# Nanobody variants against an anti-sigma factor antagonist

The target is an anti-sigma factor antagonist: MHIRGDHAELTVGGSLDVRSAADARTVLHSALDEGAGDLVLDLSDLAALDATGLGVIMGAHRQAGRCGRRLVLRNVPPQMQRLLVATRLHRILAIEGGIRATPL

The starting nanobody, numbered sequentially along its chain, is: QVQLVESGGGMVQPGGSLRLSCAASGFTFHYSWMSWVRRAPGKGPEWVSTIDYDGKQISYADSVKGRFTISRDNAKNTLYLQMNSLKPEDTALYYCARVFSYSGRISHSHWGQGTQVTVSS

All structures and effects on binding described here are computed, and none is measured.

## 1. R98K

The first mutation, R98K, alters a CDR3 arginine that forms a salt bridge with target E96, hydrogen-bonds to N75, rests against G97 and lies near the like charge of R74. The variant scores far below the starting design, which remains the baseline. It has no reliable modelled pose, so the contacts offer no explanation.

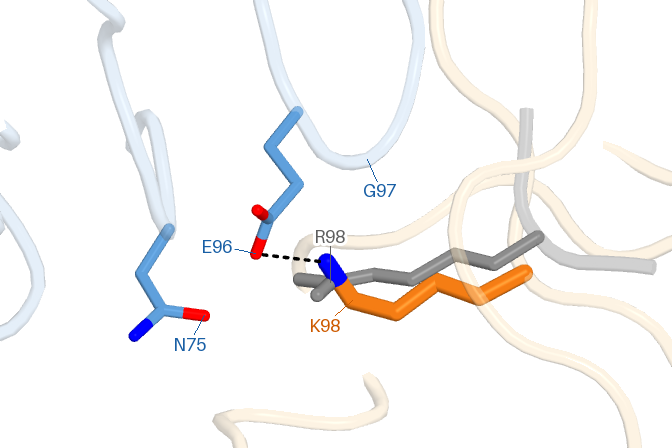
R98K beside target N75, E96 and G97, with the old side chain gray, the new one orange and target residues blue. Dashes in these pictures mark polar contacts in a single prediction; the text goes by what most predictions agree on, which may be fewer bonds.

## 2. S101Q

S101Q lengthens a CDR3 serine whose backbone hydrogen-bonds to that of target I95. The result is a poorer predicted binder, and serine stays. The variant cannot be placed with confidence, but a small side chain may fit best where two backbones run so close together.

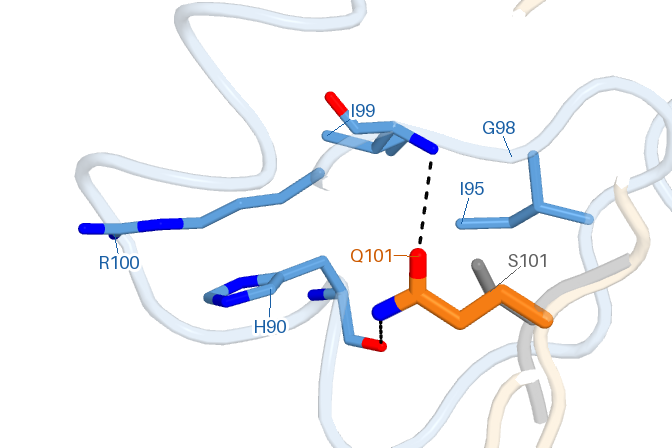
S101Q with target H90, I95, G98, I99 and R100.

## 3. Q57A

In CDR2, Q57A trims a glutamine that only grazes target R100. The variant scores about level with the baseline and is not carried forward. Alanine makes no lasting contact, which suggests that the glutamine contributes little in this design.

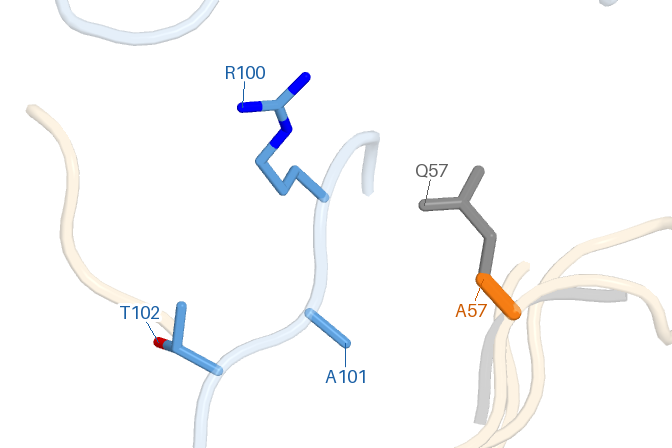
Q57A with target R100, A101 and T102.

## 4. S103L

S103L puts leucine in place of a CDR3 serine that brushes target R91, I92 and L93. This is a far better predicted binder and becomes the baseline. Leucine touches the same residues just as lightly, so the contacts do not explain the gain. It may favor a loop conformation that suits the target.

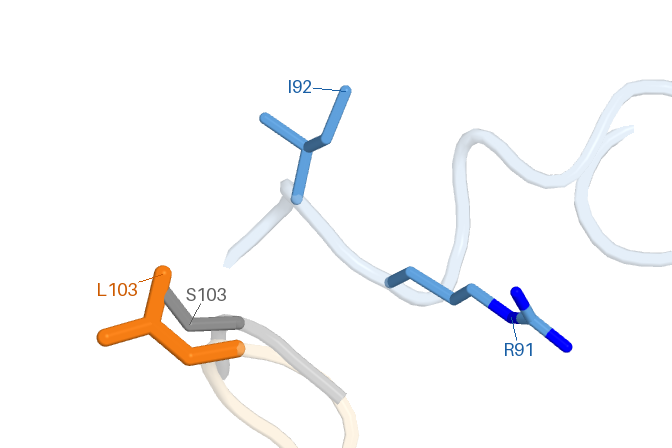
S103L with target R91 and I92.

## 5. W33M

W33M replaces a CDR1 tryptophan that hydrogen-bonds to target Q81, pairs its backbone with G97 and lies against G98, I99 and R100. Predicted binding is essentially unchanged, and the baseline keeps tryptophan.

Methionine retains the backbone bond and the packing against target G98 and I99, but loses Q81 and R100. Binder V99 takes over from R98 in packing against target G97, and binder I106 loses contact with target A101. The tryptophan's extra contacts seem dispensable.

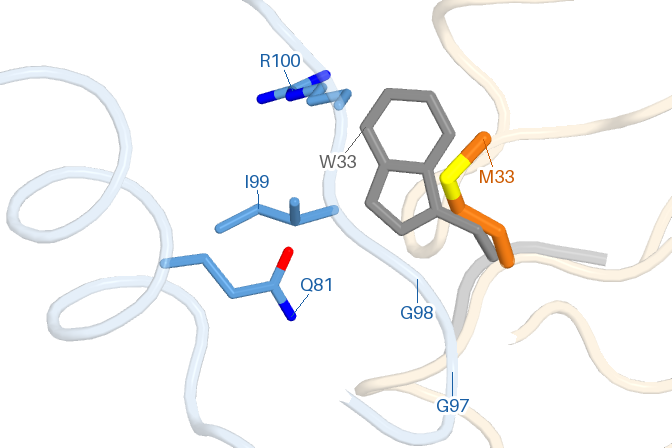
W33M with target Q81, G97, G98, I99 and R100.

## 6. R98K

R98K is now made with leucine at binder position 103. The arginine still bonds to target N75, packs against E96 and G97, forms a salt bridge with E96 and sits near R74. The variant scores above the baseline and replaces it.

Lysine keeps the salt bridge and packing, while both the N75 bond and the close approach to R74 disappear. Reduced repulsion may help, but cannot be the whole reason, given the first variant. The two differ only by S103L, so the effect of lysine depends on the rest of CDR3.

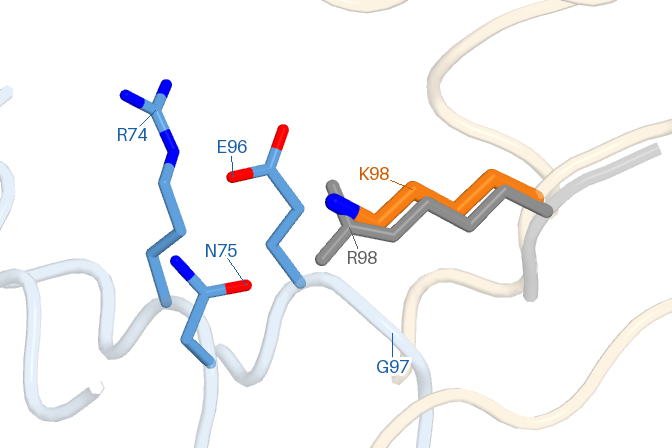
R98K with target R74, N75, E96 and G97.

## 7. H110Y

H110Y changes a CDR3 histidine that hydrogen-bonds to target E96. The variant is a far poorer predicted binder and is set aside. No dependable pose emerges, though the larger ring might disturb the arrangement around E96, which also pairs with binder K98.

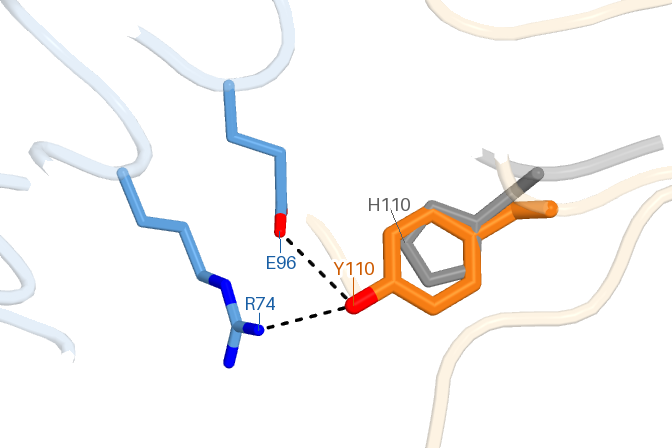
H110Y with target R74 and E96.

## 8. G104T

G104T adds a side chain to a CDR3 glycine in faint contact with target H90, R91, A101 and T102. It scores far below the baseline, so glycine is retained. The pose is uncertain. Glycine permits backbone angles and close approaches that are difficult for β-branched threonine, and the loop may need that freedom.

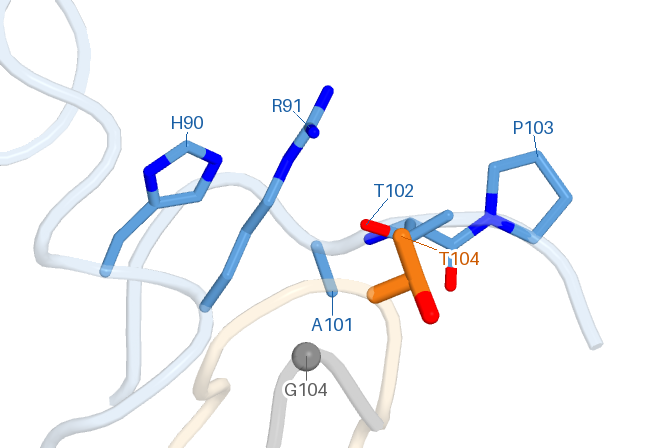
G104T laid onto the baseline's pose, with target H90, R91, A101, T102 and P103.

## 9. F100L

The CDR3 phenylalanine replaced in F100L lies against target R70 and V72, both in a strand, and the loop residues I95 and E96. Leucine gives a much poorer predicted binder and is dropped. Its placement is unresolved, but a smaller, branched side chain probably cannot cover this surface as a flat ring does.

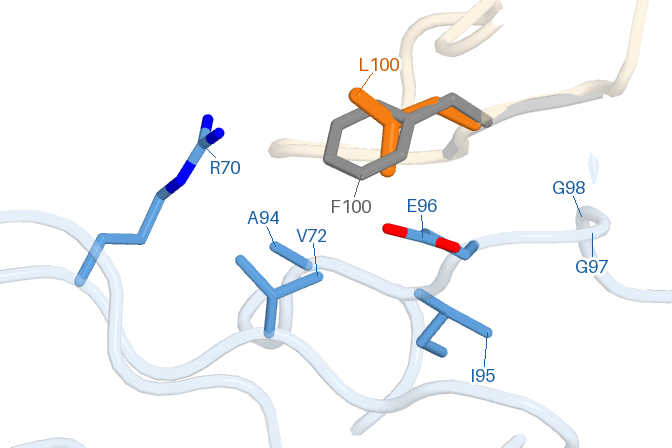
F100L with target R70, V72 and A94 through G98.

## 10. L103I

L103I swaps the CDR3 leucine that skims target R91, I92 and L93 for its isomer. The variant scores far below the baseline, which keeps leucine. There is no trustworthy pose to inspect. Since both residues are nonpolar and equal in size, shape is the likely issue: isoleucine branches closer to the backbone and may constrain the loop.

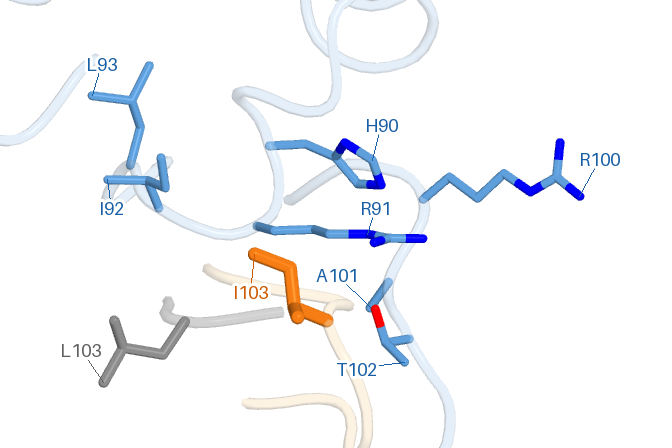
L103I laid onto the baseline's pose, with target H90 through L93 and R100 through T102.

## 11. R105F

R105F replaces a CDR3 arginine that has no persistent contact with the target. The outcome is a far poorer predicted binder, and arginine stays. Phenylalanine reaches target L104, while binder V99 gains packing against target G97 and binder S101 loses it against target G98. These modest shifts do not account for so large a fall, which may instead reflect the lost charge or an altered loop.

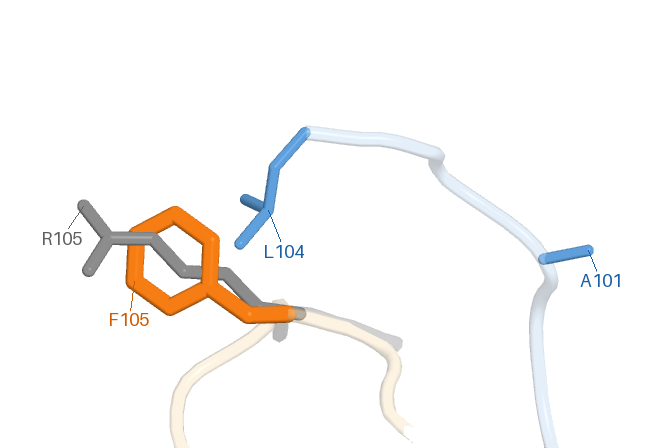
R105F with target A101 and L104.

## 12. Y102F

Y102F removes the hydroxyl from a CDR3 tyrosine resting on target R70 and A94. The variant scores below the baseline and is not kept. Phenylalanine preserves both contacts and adds target L93, so lost packing is not the evident cause. The hydroxyl may suit the polar surroundings of R70, although no hydrogen bond is seen.

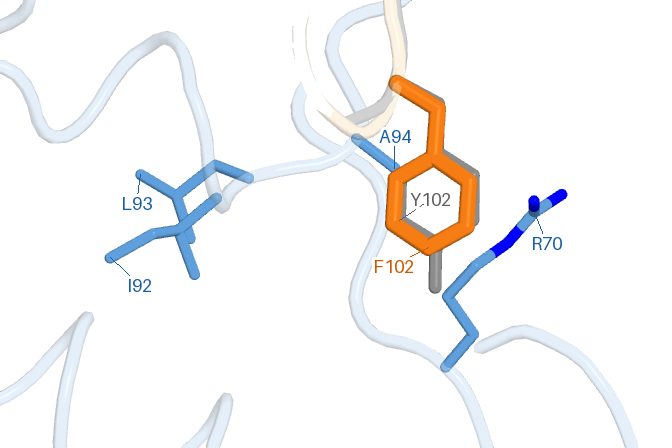
Y102F with target R70, I92, L93 and A94.

## 13. W33M

W33M is next applied to the baseline carrying both S103L and R98K. Tryptophan again bonds to target Q81 and the G97 backbone, and covers G98, I99 and R100. The variant is a better predicted binder and is adopted as the baseline.

As before, methionine keeps only the G97 bond and the G98 and I99 packing. Binder Q57 now packs against target R100 and binder V99 against target G97, while binder S101 loses target G98. A slimmer, flexible side chain may let its neighbors settle closer. Because variant 5 shows no gain, the benefit appears to depend on binder K98.

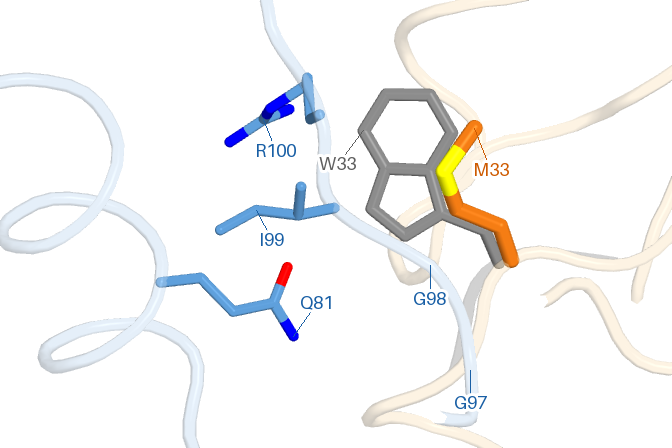
W33M with target Q81 and G97 through R100.

## 14. Y102S

Y102S removes the ring of the CDR3 tyrosine, which in this baseline contacts target R70, L93 and A94. Serine makes a poorer predicted binder, leaving the baseline unchanged. Only the A94 contact survives. Taken with Y102F, this suggests that the position is best served by a ring and a hydroxyl together.

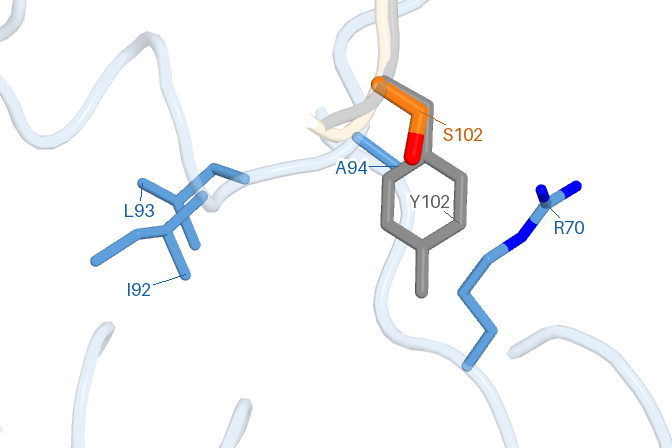
Y102S with target R70, I92, L93 and A94.

## 15. M33D

M33D introduces a negative charge where the CDR1 methionine lies against target G98 and I99 and shares a backbone bond with G97. The variant scores far below the baseline and is discarded. No pose is well supported. Tryptophan and methionine both offer nonpolar surface here, whereas the short, charged aspartate would probably be costly to bury.

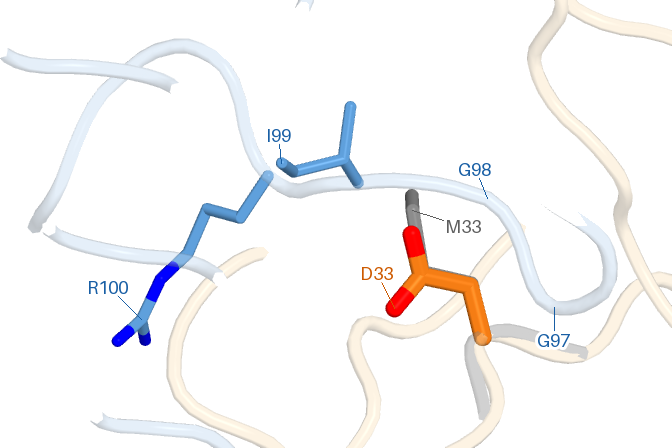
M33D laid onto the baseline's pose, with target G97 through R100.

## 16. F100S

F100S shrinks the CDR3 phenylalanine spanning target R70, V72, A94, I95 and E96. A far poorer predicted binder results, and phenylalanine is kept. As with F100L, the complex cannot be modelled confidently, and both results point to a need for the broad aromatic surface.

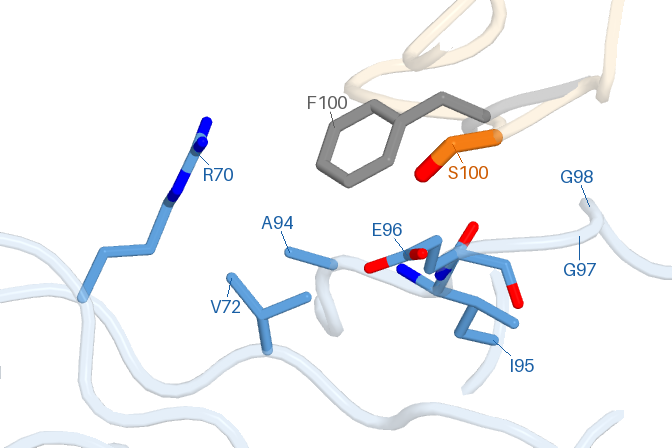
F100S laid onto the baseline's pose, with target R70, V72 and A94 through G98.

## 17. S101I

S101I places a branched, nonpolar side chain at the CDR3 position whose backbone pairs with target I95. It scores below the baseline, and serine remains. Isoleucine keeps the backbone bond and adds packing against target G98 and I99, but binder Y53 loses contact with target Q81. As glutamine also fares worse than serine, extra bulk here may shift the nanobody at a cost elsewhere.

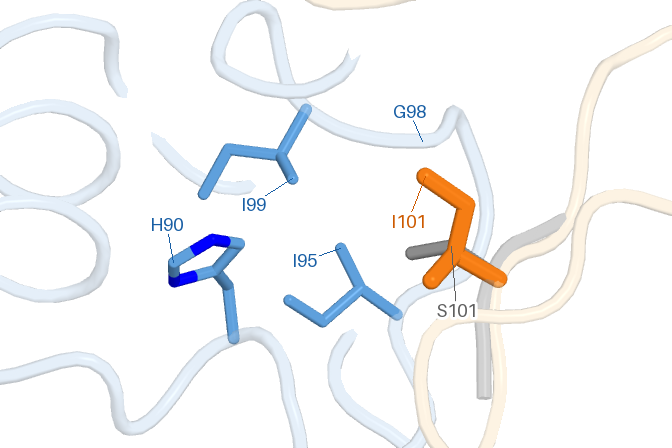
S101I with target H90, I95, G98 and I99.

## The final design and what the target favors

The best design carries W33M, R98K and S103L. It is a far better predicted binder than the start, with a confidently modelled interface.

Its sequence is: QVQLVESGGGMVQPGGSLRLSCAASGFTFHYSMMSWVRRAPGKGPEWVSTIDYDGKQISYADSVKGRFTISRDNAKNTLYLQMNSLKPEDTALYYCAKVFSYLGRISHSHWGQGTQVTVSS

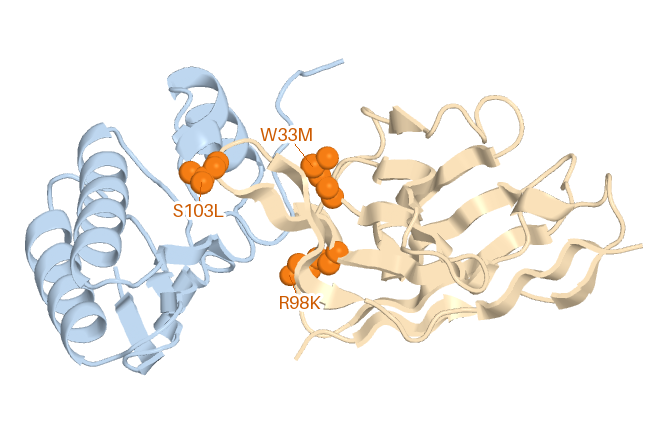
The final complex, with the target pale blue, the binder pale orange and the side chains changed by W33M, R98K and S103L as orange spheres.

The predictions favor a binder that follows the target loop from A94 to R100. Binder M33, V99 and S101 hold it through backbone hydrogen bonds, while binder K98 and H110 meet target E96. On the flank, binder T28, Y31 and Y53 cover target N75 through P78 and Q81, and binder D52 and D54 form salt bridges with target R100, although no variant tests these flanking and acidic positions.

In CDR3, the preferred side chains are an aromatic phenylalanine at 100, a small serine at 101, tyrosine at 102, leucine at 103, glycine at 104, arginine at 105 and histidine at 110. Lysine is favored at binder position 98 once L103 is present, and nonpolar methionine at 33 once K98 joins it.

The predictions argue against aspartate at 33, loss of the ring at 100, added bulk at 101, removal of the ring or hydroxyl at 102, β-branched residues at 103 or 104, phenylalanine at 105 and tyrosine at 110. They also favor caution at binder positions 103 to 105, which hardly touch the target yet strongly affect computed binding.